# A minibinder interface on a bacterial nucleotidyltransferase

The target is a bacterial protein annotated as a predicted nucleotidyltransferase.

Target sequence: MEIIDQIISVLEGVEGLKLAIIYGSAVTGTMRGDSDVDIAVLFNHVLDAEQKIELSRLLAQTLRRDVDLVDLAELSGTILKQILCKGRVVIKKDLQALANLYKRMIYNQTDMMPYVIRTLEQRQQRFING

Starting minibinder: SREKMRIAAIFILLSLLQQAVVVVNAGDKGKIEAFKKYYLSELQKVADTGLVSPDLINIFYIIFERFLQ

Modelled complex:
Amino acid sequence: MEIIDQIISVLEGVEGLKLAIIYGSAVTGTMRGDSDVDIAVLFNHVLDAEQKIELSRLLAQTLRRDVDLVDLAELSGTILKQILCKGRVVIKKDLQALANLYKRMIYNQTDMMPYVIRTLEQRQQRFING
Amino acid sequence: SREKMRIAAIFILLSLLQQAVVVVNAGDKGKIEAFKKYYLSELQKVADTGLVSPDLINIFYIIFERFLQ
């Protein structure tokens, strides 16, 4: 409870942040005793390694706990599914962005992403050839 | 083909998710409750086709419940 409020207070003012999701042991009912906090974020840009490190350090200082930070823009497969299906959304500034993540999870789960990519490539090829 | 019908069924469910964005953004609790009934009916229709696995049907159920609250 207090840890969630602390996370919100750090992240709420962060420029470009669209979504933040807490997952792992912090959500599954361990009140304390968890040595780290798992946080997934989505910004209006893909975070580079330095940006991820700096944000995790800021959060870790406030929370006085280790923080494992991941960028939702880079995720697919099982980890994306776990975060989206079992996580707790604590920052939700862009509902469309959240829906788009669910769609990507479904595309990955159903092997439909290659179909979407091929359709876009076929439209581009027809434009070039006539 | 059966694969194209499966893809179409999945796109129907994805379009419901897009409709959910509109409904939730509008903020009308009555419309949100009505949409919950609607998506359950549509999800059951897709489940009845047998084109989409039970596991995937359950994933969509989880998505809608969590997305709508």

Every structure and binding outcome here is a computed prediction, with no laboratory measurement behind it.

## Contacts along helices 1 and 3

Trial 1 makes p.Val24Glu+p.Leu56Asp+p.Phe67Gln. According to the prediction, this variant binds far worse than the incumbent, the best design so far and for now the starting one. Binder Phe67 lies against target Leu95, Leu98, Ala99 and Tyr102; Gln67 keeps only Leu98, adding a backbone hydrogen bond to target Lys92. Asp56 merely grazes target Thr110, where leucine rested, while Glu24 still meets target Leu95. Lost hydrophobic packing is a likely cost, though no single change can be blamed.

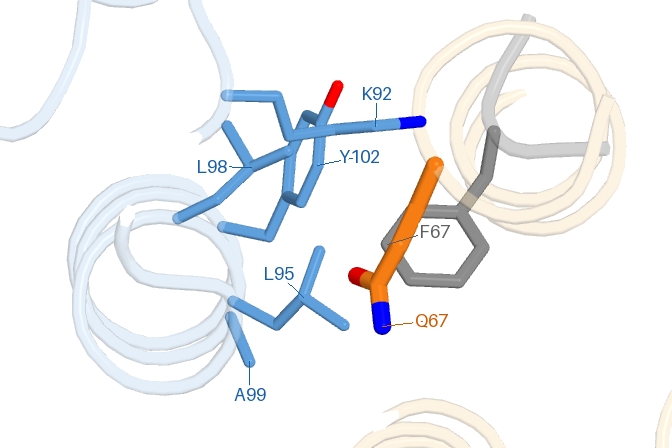
The p.Phe67Gln change near target Leu95, Leu98, Ala99 and Tyr102, with the old side chain gray, the new one orange and target residues blue. These views use one predicted model apiece and draw its polar contacts as dashes; the text follows the consensus of the predictions, so the two can differ.

Trial 2 makes p.Phe11Leu in helix 1. According to the structural model, binding is essentially unaffected. Either side chain touches target Met112, so an aromatic ring seems unnecessary. The incumbent stays, as it does after any tie.

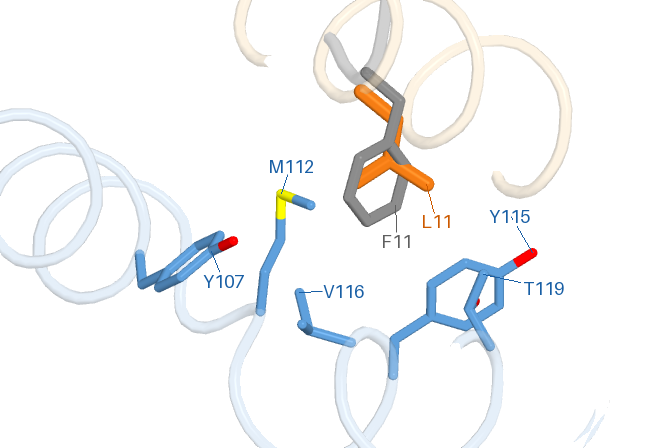
The p.Phe11Leu change with target Tyr107, Met112 and Tyr115.

Trial 3 makes p.Gln18Tyr in helix 1. The predicted affinity roughly equals the incumbent's. Binder Gln18 hydrogen-bonds to target Gln96 and Lys103, whereas tyrosine leans on target Gln96 and Ala99 and bonds to Asn100. One set of contacts apparently compensates for the other.

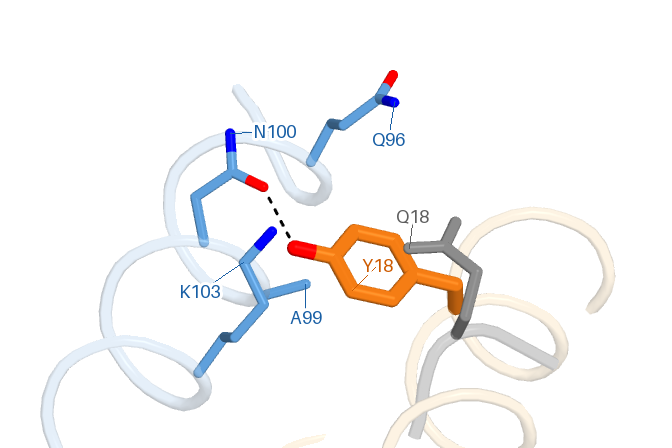
The p.Gln18Tyr change among target Gln96, Ala99, Asn100 and Lys103.

## Helix 3 and the target's Cys85

Trial 4 makes p.Phe11Leu+p.Asn25Ser+p.Arg66Leu. Taken together, these changes appear to disfavor binding strongly in the model, which cannot place the binder reliably. In the incumbent, Arg66 of helix 3 hydrogen-bonds to the backbone of target Leu84, Cys85 and Gly87, which a leucine side chain cannot do. Leu11 was tolerated alone and binder Asn25 only brushes target Leu95, so suspicion falls on position 66, without proof.

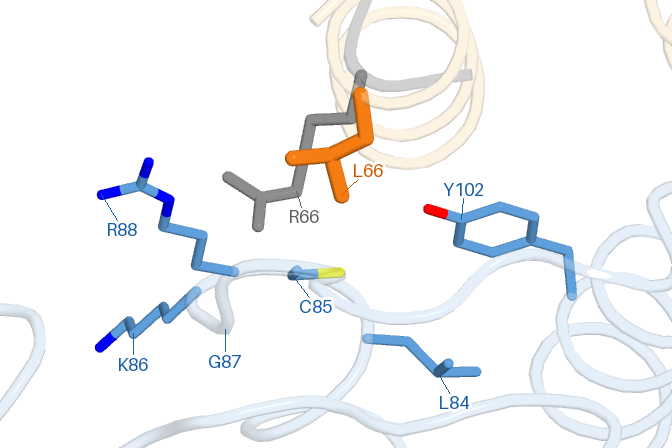
The p.Arg66Leu change, laid onto the earlier design's pose, near target Leu84, Cys85 and Gly87.

Trial 5 makes p.Ile62Val in helix 3. With it, predicted binding holds steady. Valine is a carbon smaller but still reaches target Cys85, so the extra bulk seems dispensable.

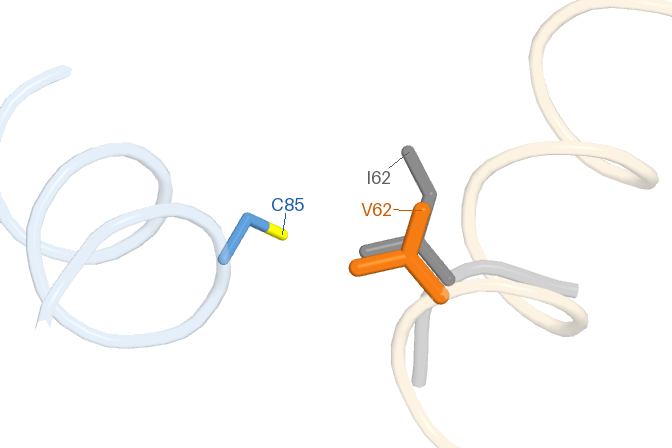
The p.Ile62Val change beside target Cys85.

Trial 6 makes p.Asn25Val+p.Ile59Arg+p.Phe60Asn. According to the prediction, the variant binds far worse than the incumbent. Binder Ile59 rests on target Gln109; arginine instead meets target Cys85, Met105 and Lys81, bringing positive charges together. Asn60 gives up the phenylalanine's contact with target Ile106, while position 25 remains marginal. Repulsion and lost packing could both contribute.

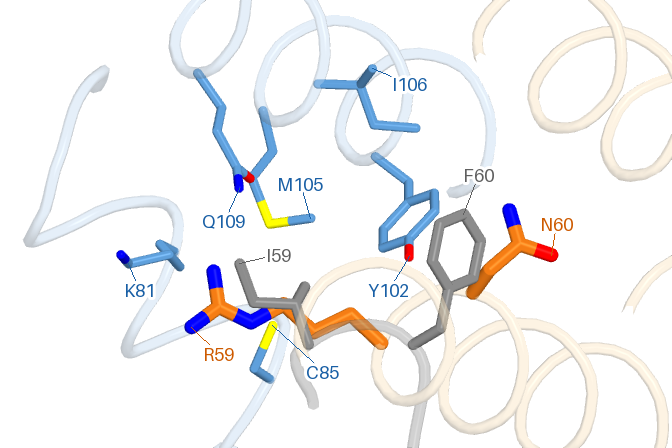
The p.Ile59Arg+p.Phe60Asn changes near target Lys81, Met105, Ile106 and Gln109.

Trial 7 makes p.Arg66Asp. According to the structural model, this greatly decreases binding, and no trustworthy complex emerges. Here position 66 is tested alone. Short, negatively charged aspartate cannot donate arginine's hydrogen bonds to the target backbone from Leu84 to Gly87, and it may be unable to reach a substitute partner.

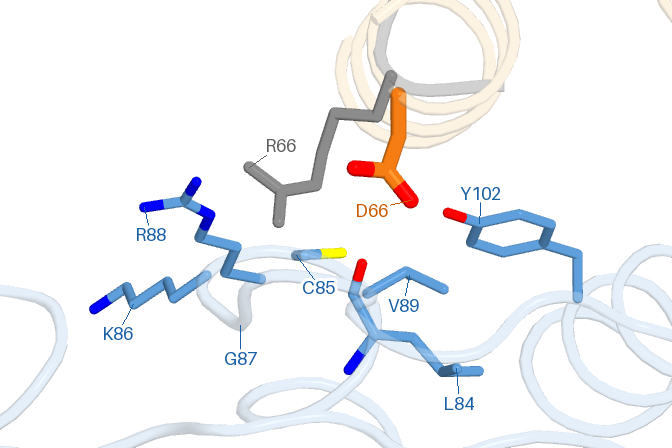
The p.Arg66Asp change, laid onto the earlier design's pose, near target Leu84, Cys85, Gly87 and Val89.

## Helix 1 beside the target's Leu95

Trial 8 makes p.Val21Gln. The predicted affinity trails the incumbent's by a wide margin. Binder Val21 sits against target Leu95 and Gln96. Glutamine leaves Leu95, touches target Ala99 and hydrogen-bonds to Gln96, while binder Gln18 loses its own bond to that residue. The new bond thus seems only to replace an old one, at the price of a nonpolar contact.

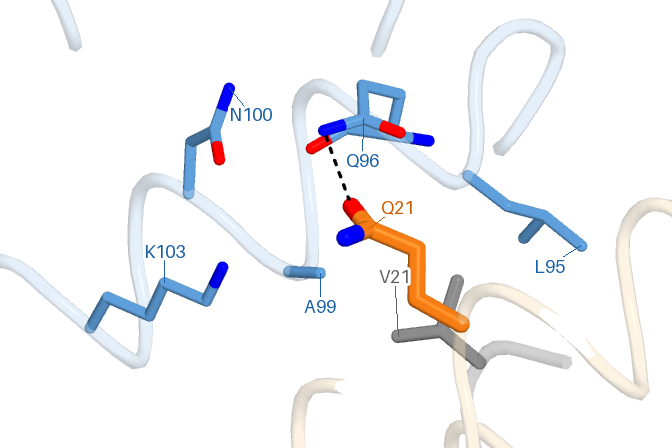
The p.Val21Gln change near target Leu95, Gln96 and Ala99.

Trial 9 makes p.Val24Glu. Taken on its own, it appears to favor binding in the model, and the variant becomes the incumbent. Both side chains touch target Leu95, so the local contact does not explain the gain. Farther away, binder Arg6 gains a hydrogen bond to the backbone of target Thr110, Leu56 reaches target Ile106, and Ile59 moves from target Gln109 to Met105, while binder Ile63 loses some packing. The result suggests that the other two changes caused the loss in trial 1.

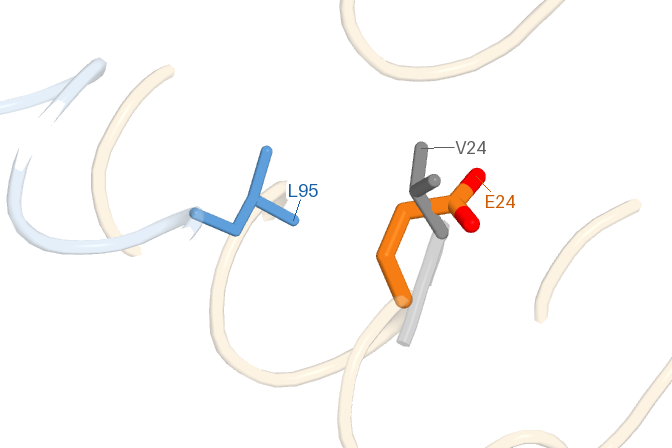
The p.Val24Glu change beside target Leu95.

## Around the target's Thr110 and Met112

Trial 10 makes p.Arg6Glu+p.Ile7Val+p.Ile10Ala in helix 1. With these, predicted binding holds steady, although the binder shifts position. Glu6 loses the bond to target Thr110, Val7 trades target Tyr115 for Met113, and Ala10 keeps target Met112 but not Thr110. This end of the helix seems adaptable.

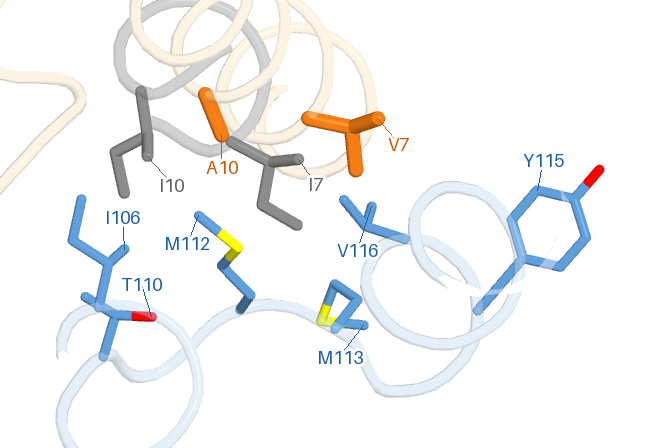
The p.Ile7Val+p.Ile10Ala changes near target Thr110, Met112, Met113 and Tyr115.

Trial 11 makes p.Leu14Met+p.Leu56Phe+p.Ile62Gln. According to the prediction, the variant binds much like the incumbent. Met14 retains target Lys103, Ile106 and Tyr107, and Gln62 retains target Cys85. Phe56 spreads beyond target Ile106 to Gln109, Asp111 and Met112, but binder Arg6 and Ile10 let go of target Thr110. A wider footprint at one position need not improve the whole.

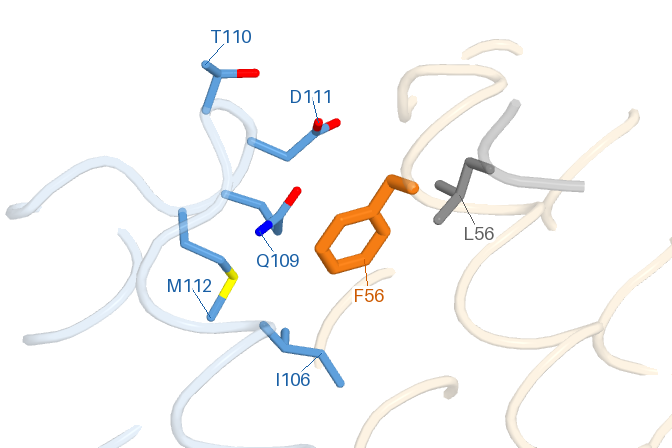
The p.Leu56Phe change near target Ile106, Gln109, Asp111 and Met112.

## Position 66 and the middle of helix 1

Trial 12 makes p.Phe11Arg+p.Glu24Val+p.Arg66Glu. According to the structural model, the combination increases binding, and it becomes the incumbent. Arg11 leaves target Met112 without finding a stable partner, and the restored Val24 still touches target Leu95. Glu66 gives up arginine's bonds to target Leu84, Gly87 and Tyr102. It instead rests on target Val89 and forms a salt bridge with Lys92, keeping a backbone hydrogen bond to that lysine. Glutamate's extra carbon may provide reach that aspartate lacked in trial 7, but the backgrounds differ and none of these changes is isolated.

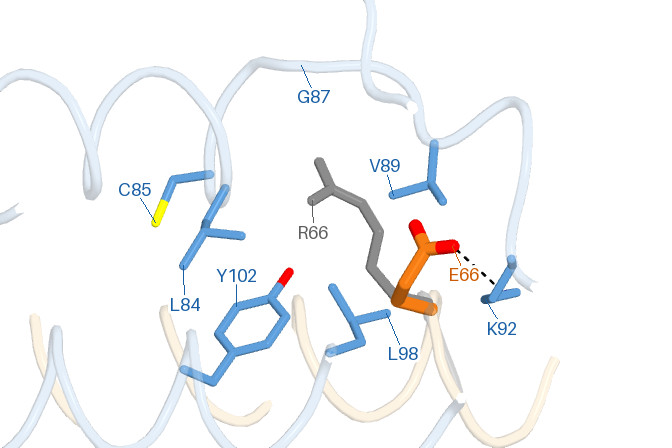
The p.Arg66Glu change near target Leu84, Gly87, Val89, Lys92 and Tyr102.

Trial 13 makes p.Leu14Phe. The predicted affinity about equals the incumbent's. The ring meets the same target residues as leucine: Lys103, Ile106 and Tyr107. As with methionine earlier, the site seems to accept a sizable nonpolar side chain of a different shape.

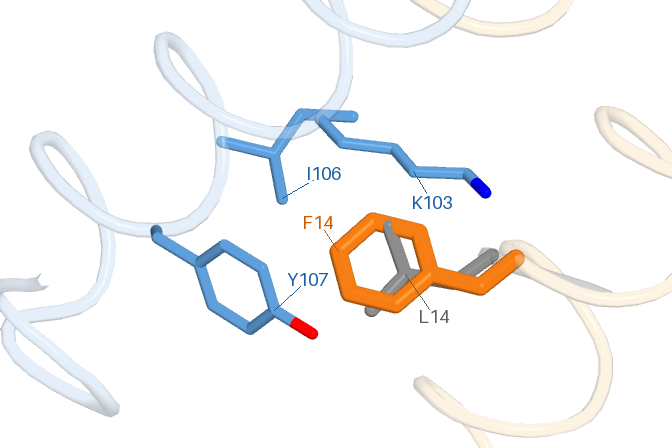
The p.Leu14Phe change among target Lys103, Ile106 and Tyr107.

Trial 14 makes p.Ser15Lys. Taken on its own, it appears to disfavor binding in the model. Neither side chain holds a contact with the target, so the effect is presumably indirect. On helix 3, binder Asp55 loses its salt bridge to target Lys81 and its hydrogen bond to Gln109, and Leu56 slides from target Ile106 to Thr110. Those losses may matter, but why lysine brings them about is unclear.

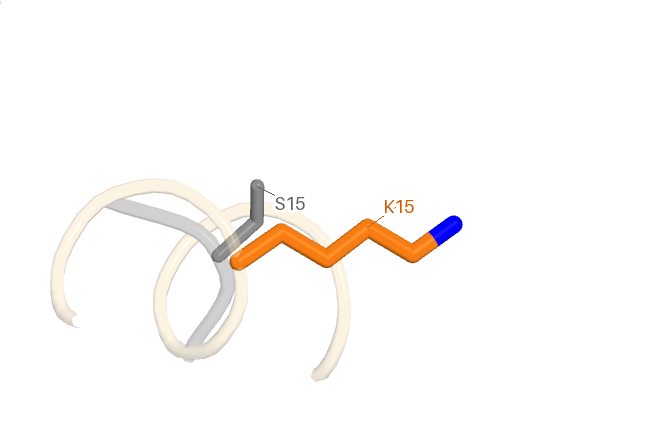
The p.Ser15Lys change, with the old binder laid onto the new pose and no target residue close enough to draw.

Trial 15 makes p.Met5Arg+p.Phe64Tyr+p.Glu66Val. With these, predicted binding holds steady. Binder positions 5 and 64 have no lasting target contact before or after. Val66 loses target Val89 and the salt bridge but keeps the backbone hydrogen bond to Lys92.

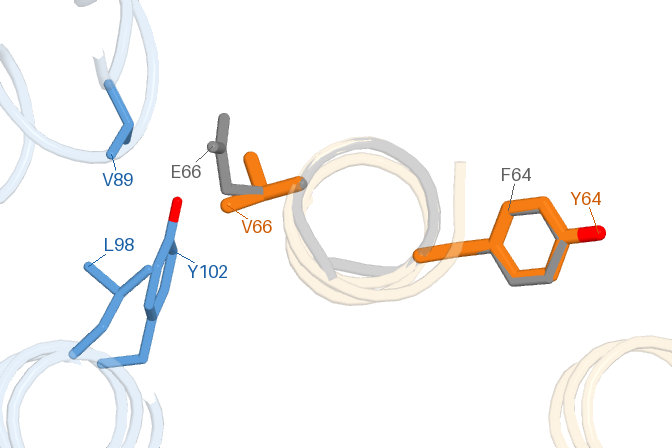
The p.Phe64Tyr+p.Glu66Val changes, with the old binder laid onto the new pose, near target Val89, Leu98 and Tyr102.

Trial 16 makes p.Glu66Val alone. According to the prediction, this variant binds about as well as the incumbent. Again only the backbone bond to target Lys92 remains. The salt bridge therefore seems dispensable, which cautions against crediting it with the gain in trial 12. Since valine is short too, reach alone cannot explain the aspartate result.

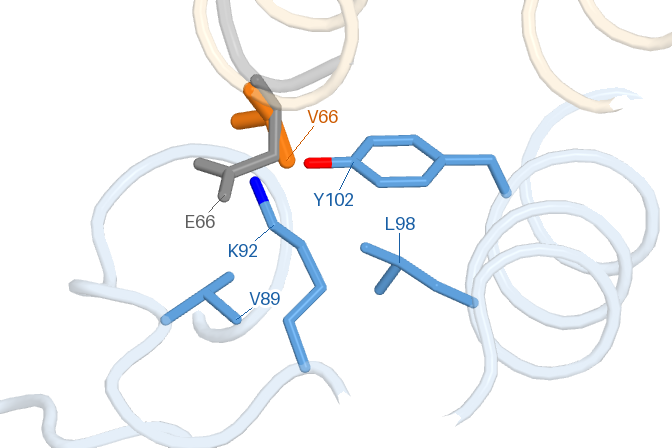
The p.Glu66Val change near target Val89 and Lys92.

## Position 59 and the target's Met105

Trial 17 makes p.Ile10Met+p.Asp55Trp+p.Ile59Asp. According to the structural model, these greatly decrease binding. Met10 keeps target Met112 but loses Thr110. Trp55 simply lies against target Lys81, and Asp59 takes over the salt bridge to Lys81 and the hydrogen bond to target Gln109. It still touches target Met105 but loses isoleucine's contact with Ile106. The polar links survive, so a charge on this hydrophobic surface is a plausible cost, though the companion changes may contribute.

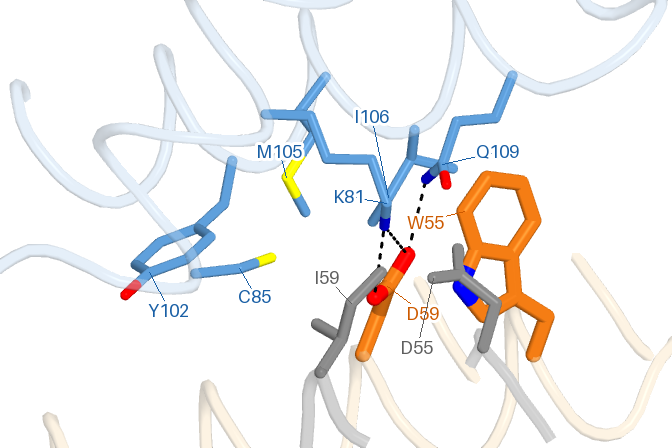
The p.Asp55Trp+p.Ile59Asp changes near target Lys81, Met105, Ile106 and Gln109.

Trial 18 makes p.Leu17Trp+p.Asn25His+p.Ile59His. The predicted affinity falls far short of the incumbent's, and the binder's placement becomes uncertain, so new contacts cannot be read. Tryptophan may be too bulky where binder Leu17 meets target Ala99 and Lys103, and histidine may be too polar for target Met105 and Ile106. Binder Asn25 had little contact to lose.

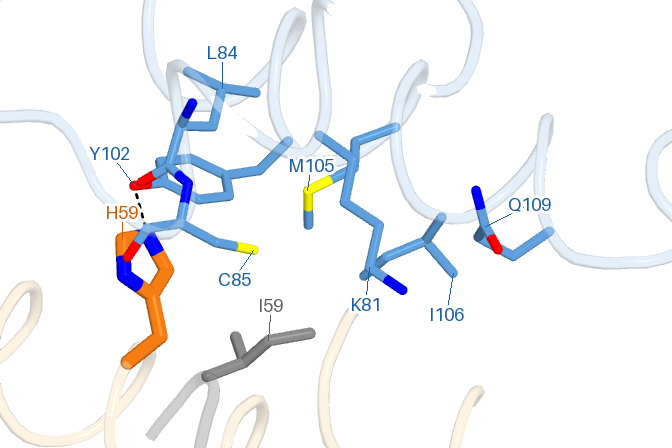
The p.Ile59His change near target Lys81, Met105 and Ile106.

## The interface as a whole

The best design is the one from trial 12. Because position 24 has returned to valine, it differs from the start only by p.Phe11Arg+p.Arg66Glu. It is predicted to bind far better than the start, with a confidently modelled interface.

Final minibinder: SREKMRIAAIRILLSLLQQAVVVVNAGDKGKIEAFKKYYLSELQKVADTGLVSPDLINIFYIIFEEFLQ

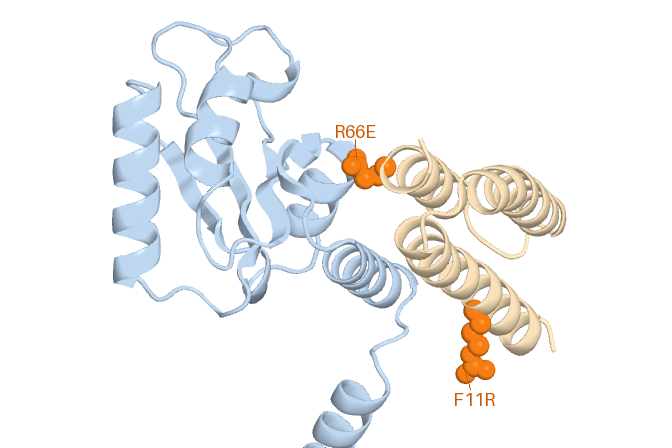
The whole final complex, with the target pale blue, the binder pale orange and the side chains that differ from the start as orange spheres.

The predictions favor a largely nonpolar face laid along the target's helical surface from Leu95 to Ile106. On binder helix 1, that means leucine, methionine or phenylalanine at 14, leucine at 17 and a compact nonpolar residue such as valine at 21. On helix 3, it means Leu56, Ile59 and Phe60 around target Ile106, Ile63 on target Tyr102, and Phe67 against target Leu95, Leu98, Ala99 and Tyr102. Most of this helix 3 evidence comes from combined changes or from contacts alone.

Polar residues suit the margins, with binder Asp55 facing target Lys81 and Gln109, and glutamine or tyrosine at binder position 18. Position 66 seems to depend on context: glutamate and valine serve equally in the final design, whereas aspartate fares badly in the starting one. Binder positions 6, 7, 10, 11, 24 and 62 allow some variation.

The predictions argue against glutamine at 21 and lysine at 15, each tested alone. Less directly, they disfavor polar or charged replacements at 56, 59, 60 and 67, and a bulky ring at 17. Retaining the hydrophobic contacts appears to matter more than adding a hydrogen bond or salt bridge.